# Designing a minibinder against a bacterial HugZ family protein

The target is a bacterial HugZ family protein.

Target sequence: MENTVAKTDTGDDFSSVQSQLAGLLSSRQSLVFSTCDAQGLSELGVAPFVYDEGDFAVLLSNLAPHTQHLLHSPHIQVMLLEDEAETRQPYARVRMSVSCAAQRLARSEARSDAVFELMQARFGSIVPLLRDLDDFHVFILTPKYGRFIAGFGKAYRLEGVSVVEHLRG

Starting binder sequence: MTREEKYRAIAERMIAKLRERFADVRERLGEEAYRRRLREGLRENIAALEDAAKTMDEDGLFEFLTEQHKRALDELES

This is the structural model for those sequences.
């Protein structure tokens, strides 16, 4: 058992890149997202999130325009990116974007309770305050397809959040 | 119902829950203890709402809720 030809084993290359992506996921507290209205006009938002069981989970108010978009089109683009202050070359800024399917959880679902507890552990006393409101709901955002940019010339295709292909020109 | 009417209803429910949370304090320890606890609860909510406004964009909801809590706090002090 050896580090099985890391250079010739694309799994080792993807293993390192997969770890970089995992680092990005664990280091971010909020995500940028995009939804579209019925006319195709996009809306951007920012939301705190947890990553749980392969999904992003966020709290959204039913009163917000972006939440109303998801009722008509349950597709959402999600982006995580390194801080600009940490970026040496803006064109190579480390970032991930994924197309996700969005699903609102019913308050009665055990997963809704679990996500509220994860959110509270991460973000503190605002979470139980929002949990007591009828207007806020857990939305599960399931990654389907995406890209991860790990640097110059280092673009990768994602299935879910798994690195599956190096995108060379 | 207008956006403002919905936001106001949310704020009213939040503040009503604070009052209910401390109803037993009022009964057992009196009005001054109740008012002290309610002021603390309002300030805690304001801090949480201001933090949320830094990272969440909910169409002005958190700013509105913050303002309503501040008005309730002012009423306790008058």
């Amino acid at each position: 058992m050896e580090n099985t030809v890391a250079k010739t084993d694309t799994g080792d290359d993807f293993s390192s890149v997969q770890s970089q992506l995992a680092g990005l996921l664990s280091s971010r507290q909020s995500l940028v997202f995009s939804t579209c209205d019925a006319q195709g006009l996009s809306e951007l938002g920012v939301a705190p999130f947890v990553y749980d069981e392969g999904d992003f989970a966020v709290l959204l108010s039913n009163l917000a325009p972006h939440t109303q978009h998801l009722l008509h089109s349950p597709h959402i683009q999600v982006m995580l990116l390194e801080d600009e202050a940490e970026t040496r070359q803006p064109y190579a800024r480390v970032r991930m974007s994924v197309s996700c399917a969005a699903q609102r959880l019913a308050r009665s679902e055990a997963r809704s309770d679990a996500v509220f507890e994860l959110m509270q552990a991460r973000f503190g006393s605002i979470v139980p305050l929002l949990r007591d409101l009828d207007d806020f709901h857990v939305f599960i955002l399931t990654p389907k397809y995406g890209r991860f940019i790990a640097g110059f010339g280092k673009a990768y295709r994602l299935e879910g959040v798994s690195v599956v292909e190096h995108l060379r020109g | 119902m207008t956006r403002e009417e919905k936001y106001r209803a949310i704020a009213e429910r939040m503040i009503a829950k604070l009052r209910e949370r401390f109803a037993d304090v009022r009964e057992r320890l009196g009005e001054e203890a109740y008012r002290r606890r309610l002021r603390e609860g309002l300030r805690e909510n304001i801090a949480a709402l201001e933090d949320a406004a830094k990272t969440m964009d909910e169409d002005g909801l958190f700013e509105f809720l913050t303002e309503q809590h501040k008005r309730a706090l002012d009423e306790l002090e008058s």

All structures and binding outcomes here are computed predictions, and none has been measured.

## Trial 1: Phe62Tyr

Problem: The starting binder has no reliable pose on the target, so no contacts can be assigned to Phe62 in its third helix. What does Phe62Tyr do?

Solution: The variant ranks about the same, and the starting design remains the current lead. Tyrosine adds a hydroxyl to the ring, but the binder's placement stays uncertain.

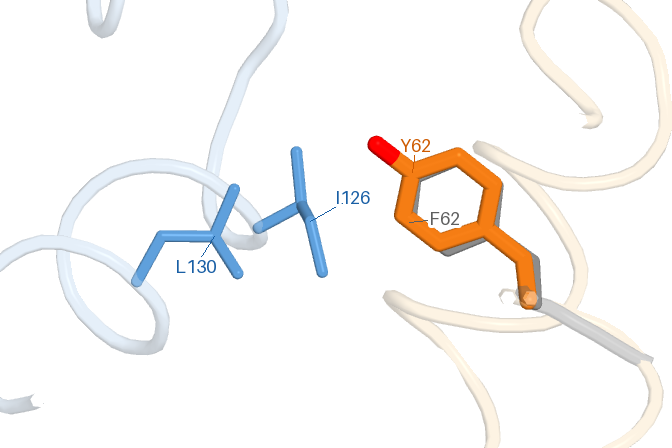
Phe62Tyr near target Ile126 and Leu130, with the old binder laid onto the new pose, the old side chain gray, the new one orange and target residues blue. In every panel, a dashed line is a polar contact in that particular model; only those that persist from model to model count as bonds in the text.

## Trial 2: Arg3Leu and Met56His

Problem: Binder Arg3 lies in the first helix and Met56 in a loop, neither with known partners. How do Arg3Leu and Met56His fare together?

Solution: The pair ranks higher and becomes the current lead. His56 rests against target Pro48, while Leu3 makes no consistent contact. A flat ring against proline may help settle the binder, although the two changes cannot be judged separately.

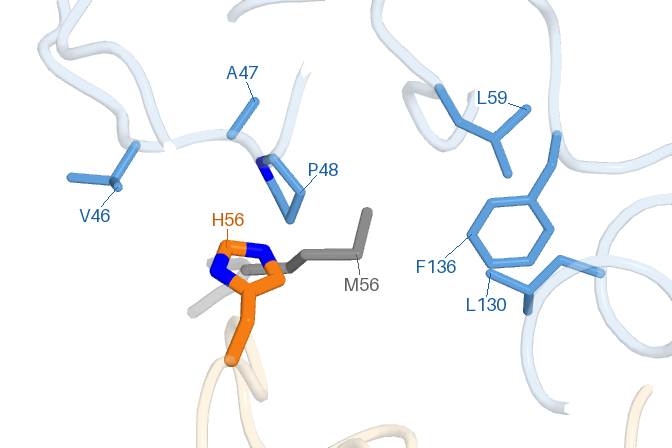
Met56His with target residues including Val46, Ala47 and Pro48.

## Trial 3: Ile10Leu and Ala11Gly

Problem: In the binder's first helix, Ile10 sits against target Leu133 and Asp135, while Ala11 has no regular partner. What follows from Ile10Leu and Ala11Gly?

Solution: Predicted binding is essentially unchanged, and neither change is kept. Leu10 meets the same residues, Gly11 stays out of contact, and binder Leu49 gains contact with target Leu129. Position 10 appears to accept either similarly sized hydrophobic side chain.

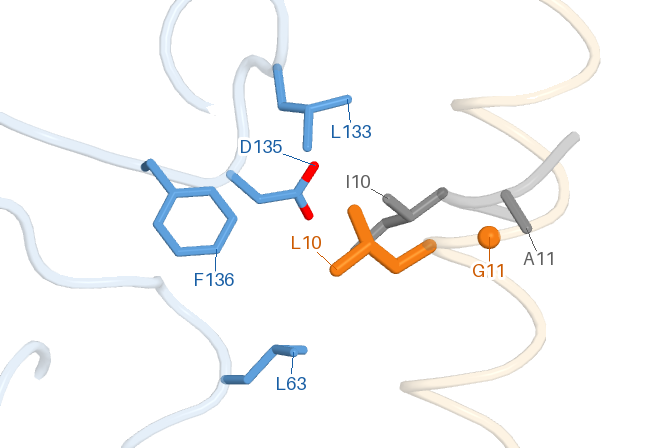
Ile10Leu and Ala11Gly with target Leu63, Leu133, Asp135 and Phe136.

## Trial 4: Ala52Leu and Phe62Tyr

Problem: Ala52, in the binder's second helix, touches target Ile126, and Phe62 lies against Ile126 and Leu130. How does this patch respond to Ala52Leu and Phe62Tyr?

Solution: The variant is a far poorer predicted binder and is dropped. It no longer has a reliable pose. Leucine may crowd Ile126, or the tyrosine hydroxyl may be buried without a partner. Trial 1 cannot clear tyrosine, because that design had no pose to lose.

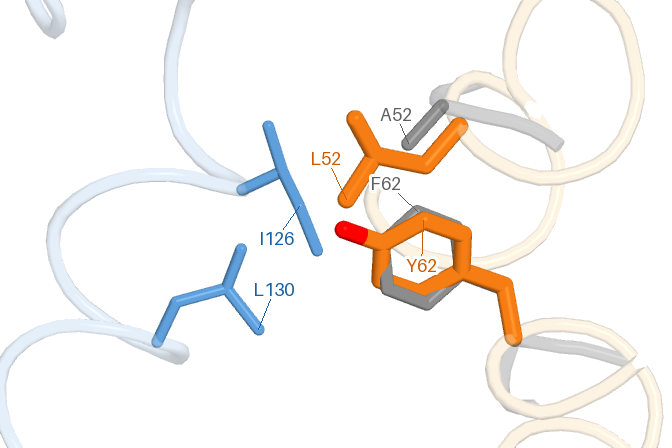
Ala52Leu and Phe62Tyr near target Ile126 and Leu130, with the variant laid onto the earlier design's pose.

## Trial 5: Tyr7Met and Arg71Lys

Problem: Tyr7, in the binder's first helix, leans on target Leu63, while Arg71 in the third helix has no lasting target contact. What do Tyr7Met and Arg71Lys do?

Solution: Together they are predicted to stabilize the complex, giving a new current lead. Met7 only grazes Leu63 and Lys71 makes no steady contact, but binder Leu3 and Leu61 now both reach Leu63. Removing the bulky ring may let these leucines close in, though neither change is tested alone.

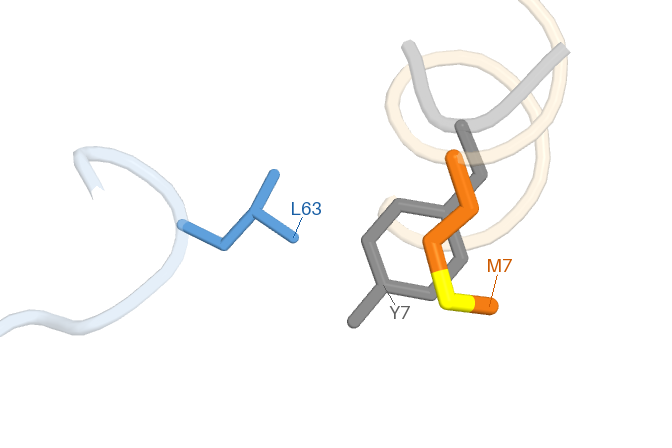
Tyr7Met beside target Leu63.

## Trial 6: Met14Ile and Lys17Thr

Problem: Along the binder's first helix, Met14 covers target Leu129 and Leu133, and Lys17 lies against Asp132. What is the effect of Met14Ile and Lys17Thr?

Solution: This variant ranks lower, so the current lead stands. Ile14 keeps both leucine contacts and binder Leu49 picks up Leu129, but Thr17 does not reach Asp132. Losing a long, positive side chain beside that acid is a plausible cost, as is a less adaptable fit from branched isoleucine.

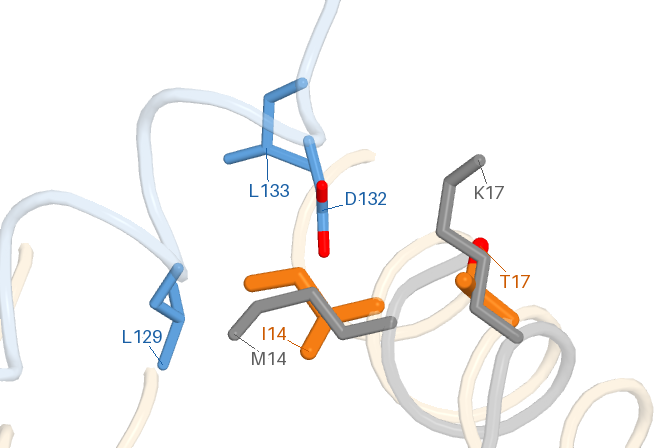
Met14Ile and Lys17Thr with target Leu129, Asp132 and Leu133.

## Trial 7: Leu3Arg and Met7Ile

Problem: Binder Leu3 rests on target Leu63, which Met7 only brushes. How do Leu3Arg and Met7Ile compare?

Solution: The ranking hardly moves, and both changes are set aside. Arg3 loses the Leu63 contact while Ile7 makes a fuller one. Hydrophobic cover from one helical turn may compensate for its loss from the next.

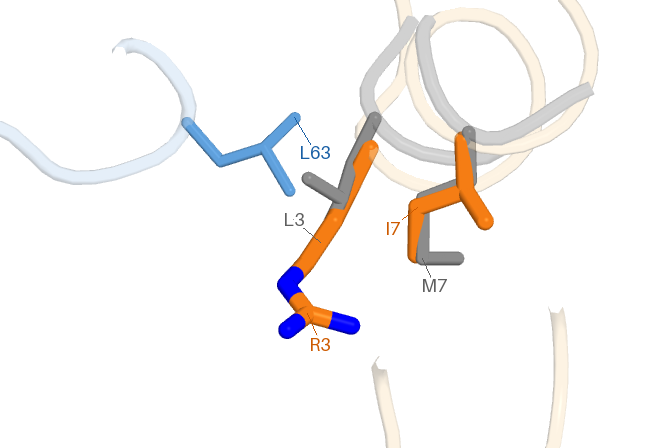
Leu3Arg and Met7Ile beside target Leu63.

## Trial 8: His56Ser and Glu58Arg

Problem: In the binder's loop, His56 lies on target Pro48, and Glu58 lightly touches Val46 and His66. What happens with His56Ser and Glu58Arg?

Solution: The pair is predicted to destabilize the complex and is not kept. Ser56 only skims target Ser30 and Pro48, while Arg58 settles against Val46. Binder Lys17 also gains a hydrogen bond to the backbone of target Asp132 and contact with Leu133. The lost ring at 56, the reversed charge at 58, or both may outweigh these gains.

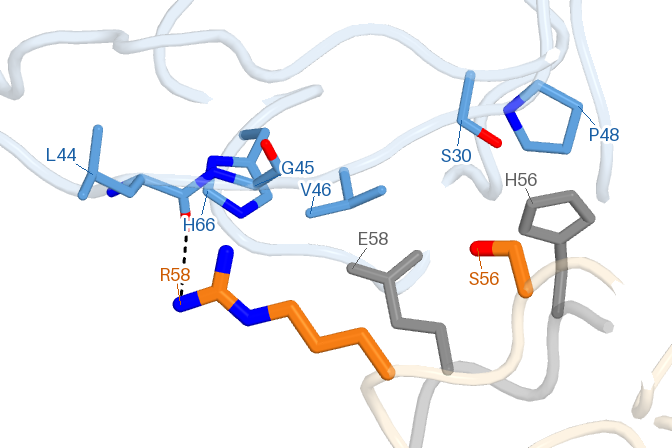
His56Ser and Glu58Arg with target residues including Ser30, Val46, Pro48 and His66.

## Trial 9: Asn45Trp and His56Trp

Problem: Asn45, in the binder's second helix, meets target Leu129, and His56 meets Pro48. How do Asn45Trp and His56Trp fare?

Solution: The result is a poorer predicted binder, leaving the current lead in place. Trp45 still touches Leu129. Trp56 spans target Pro48, Ile126 and Leu130 and hydrogen bonds to the Leu59 backbone. Binder Lys17 and Glu58 gain hydrogen bonds to the target's Asp132 backbone and Ser61, respectively. These added contacts do not explain the decline, though either tryptophan might be too bulky.

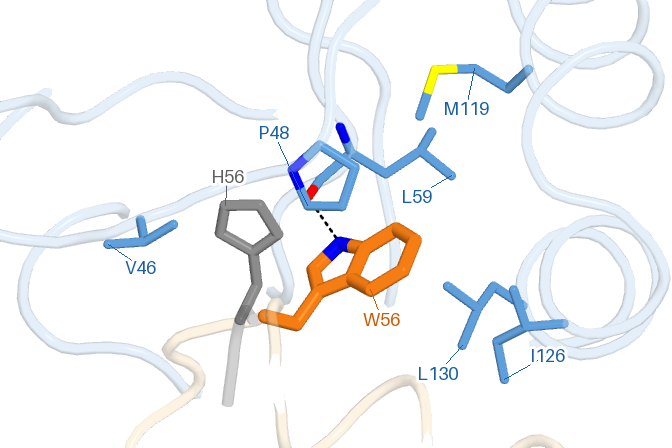
His56Trp near target Pro48, Leu59, Ile126 and Leu130, with the old binder laid onto the new pose.

## Trial 10: Gln68Glu

Problem: Gln68, in the binder's third helix, has no regular contact with the target. Does Gln68Glu matter?

Solution: The variant ranks level with the current lead and is not adopted. Glu68 also stays clear of the target, which probably explains why the added charge has little effect.

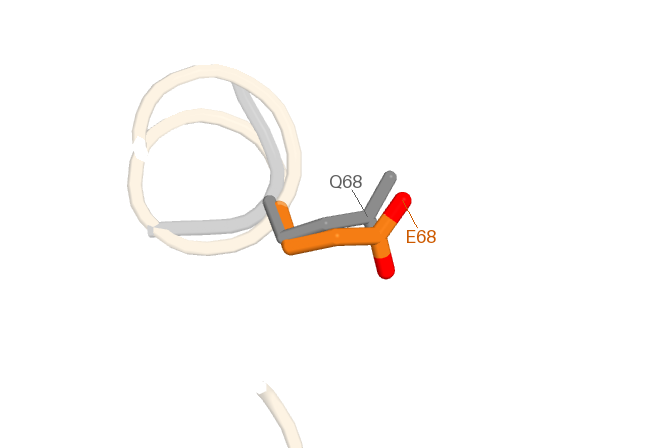
Gln68Glu, with no target residue close enough to be drawn.

## Trial 11: Ile10Arg and Glu58Asp

Problem: Binder Ile10 nestles against target Leu63, Leu133 and Asp135, while Glu58 grazes Val46 and His66. What comes of Ile10Arg and Glu58Asp?

Solution: The variant ranks far lower and is discarded. No reliable pose remains. Although arginine might seem suited to Asp135, it also puts a charge between two target leucines. That is a likely cause, but shortening the acid at 58 may contribute.

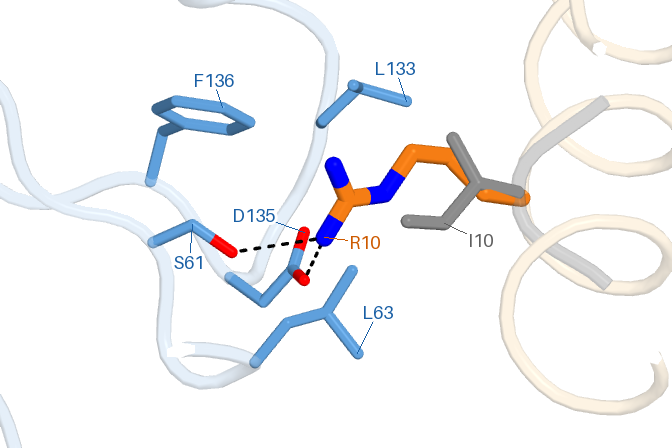
Ile10Arg with target Ser61, Leu63, Leu133, Asp135 and Phe136.

## Trial 12: Phe22Leu

Problem: Phe22, in the binder's first helix, makes no consistent target contact. What does Phe22Leu do?

Solution: It yields a better predicted binder, which becomes the current lead. Leu22 has no steady target partner either, so contacts do not explain the gain. An effect on the binder's own helix packing is possible.

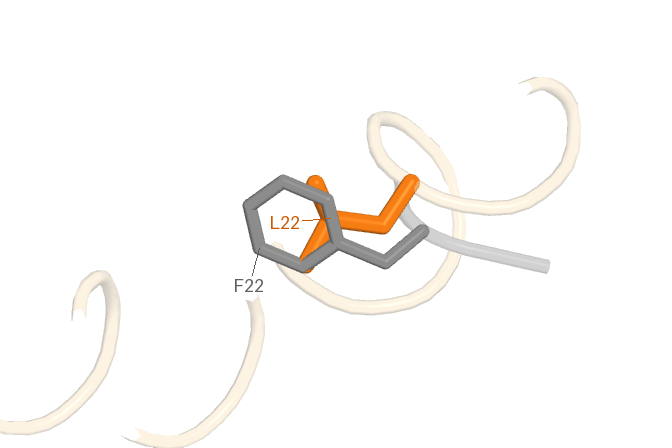
Phe22Leu, with no target residue near enough to show.

## Trial 13: Phe62Ile

Problem: The ring of binder Phe62 lies across target Ile126 and Leu130. How does Phe62Ile compare?

Solution: The change is predicted to destabilize the complex, so phenylalanine stays. Ile62 holds neither contact. Being hydrophobic is apparently not enough here, and the shorter, branched side chain probably lacks the ring's reach.

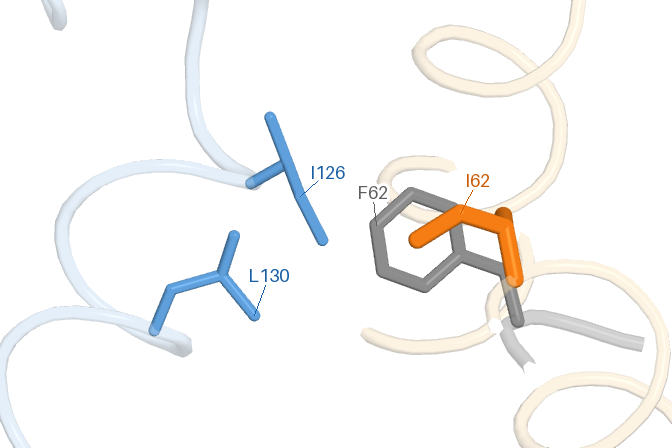
Phe62Ile with target Ile126 and Leu130.

## Trial 14: Ala48Leu

Problem: Ala48, in the binder's second helix, sits against target Ser125. What is the effect of Ala48Leu?

Solution: Leucine ranks lower and is not carried forward. It still touches Ser125, but binder Leu49 and Phe62 both lose contact with target Ile126. The larger side chain probably acts as a wedge, holding the binder away from the target helix.

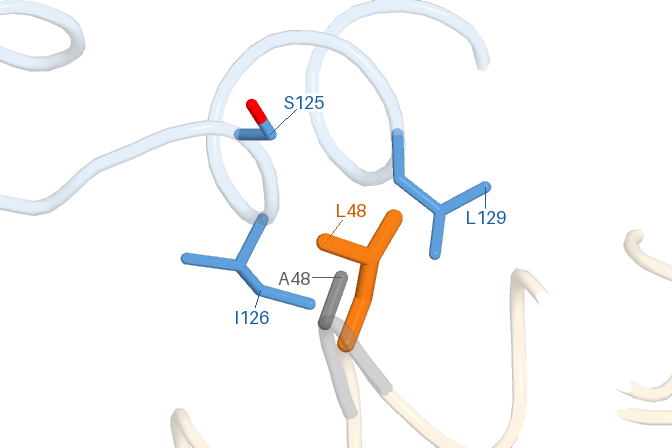
Ala48Leu with target Ser125, Ile126 and Leu129.

## Trial 15: Glu58Lys

Problem: In the current lead, loop residue Glu58 lightly brushes target Ala64 and His66. What happens with Glu58Lys?

Solution: This is a poorer predicted binder, and glutamate is retained. Lys58 just grazes His66. Such light contacts explain little, but an acid may suit the surroundings of that histidine better than a base. The arginine and aspartate variants also ranked lower, though each carried a second change.

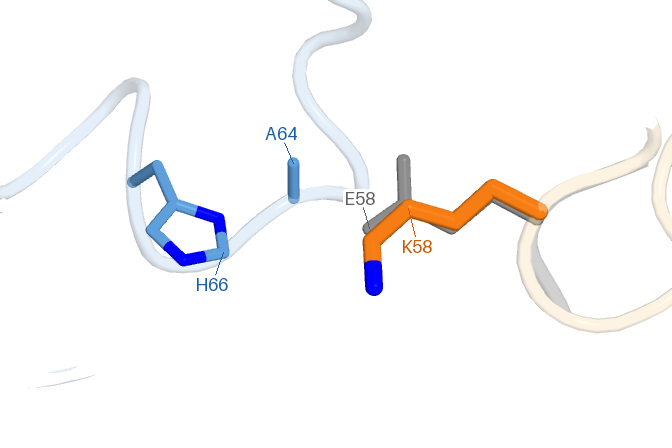
Glu58Lys with target Ala64 and His66.

## Trial 16: His56Phe, Leu65Phe and Glu75Arg

Problem: Binder His56 now rests on target Val46 and Pro48, while Leu65 and Glu75 in the third helix have no regular partners. How do His56Phe, Leu65Phe and Glu75Arg fare together?

Solution: The variant ranks higher, and all three changes enter the current lead. Phe56 keeps the Val46 and Pro48 contacts, Phe65 lightly touches target Phe136, and Arg75 makes no steady contact. A nonpolar ring may suit valine and proline better than histidine does, but no single change can be credited.

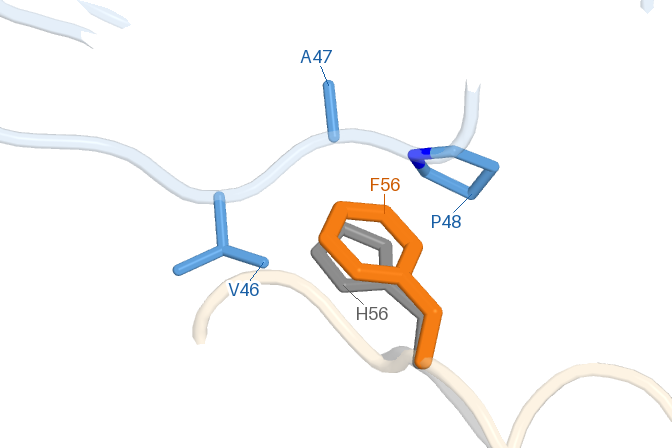
His56Phe with target Val46, Ala47 and Pro48.

## The final design

The design from trial 16 is the best overall. It ranks far higher than the start and has a confidently predicted interface. Relative to the start, it carries Arg3Leu, Tyr7Met, Phe22Leu, Met56Phe, Leu65Phe, Arg71Lys and Glu75Arg.

Final binder sequence: MTLEEKMRAIAERMIAKLRERLADVRERLGEEAYRRRLREGLRENIAALEDAAKTFDEDGLFEFFTEQHKKALDRLES

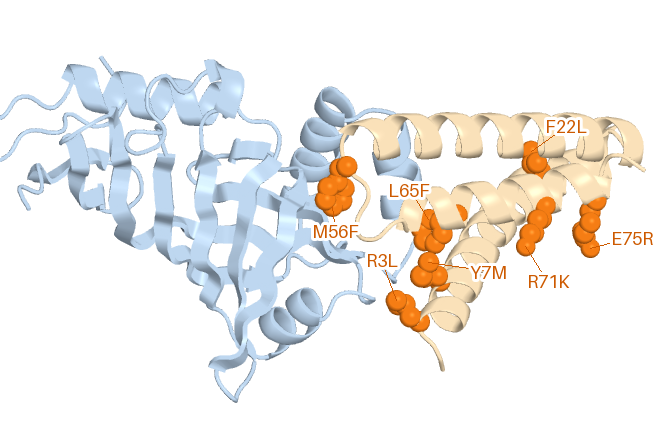
The whole final complex, with the target pale blue, the binder pale orange and side chains that differ from the start as orange spheres.

## What this target wants from a binder

The predictions favor closely fitted hydrophobic contacts with charged partners alongside. On the target helix, Ile126 is met by binder Leu49, Ala52 and Phe62, whose ring also covers Leu130. Position 62 favors phenylalanine, and position 48, facing target Ser125, favors a small residue. Binder Met14 and Asn45 meet target Leu129, with Met14 extending to Leu133.

Target Leu63 gathers binder Leu3, Lys6, Ile10 and Leu61, and Leu61 also reaches target Phe136. Isoleucine or leucine appears suitable at binder position 10. At 56, a medium-sized ring over target Val46 and Pro48 features in the higher-ranking designs. Binder Arg13 and Arg21 form predicted salt bridges with target Asp135 and Asp132, respectively, though neither arginine was varied.

The predictions disfavor leucine at binder position 48, isoleucine at 62 and lysine in place of Glu58. Evidence from paired changes also cautions against a charge at 10, threonine at 17, added bulk at 45 or 52, tyrosine at 62, and serine or tryptophan at 56. The modelled interface favors side chains that fit the available space without displacing their neighbours.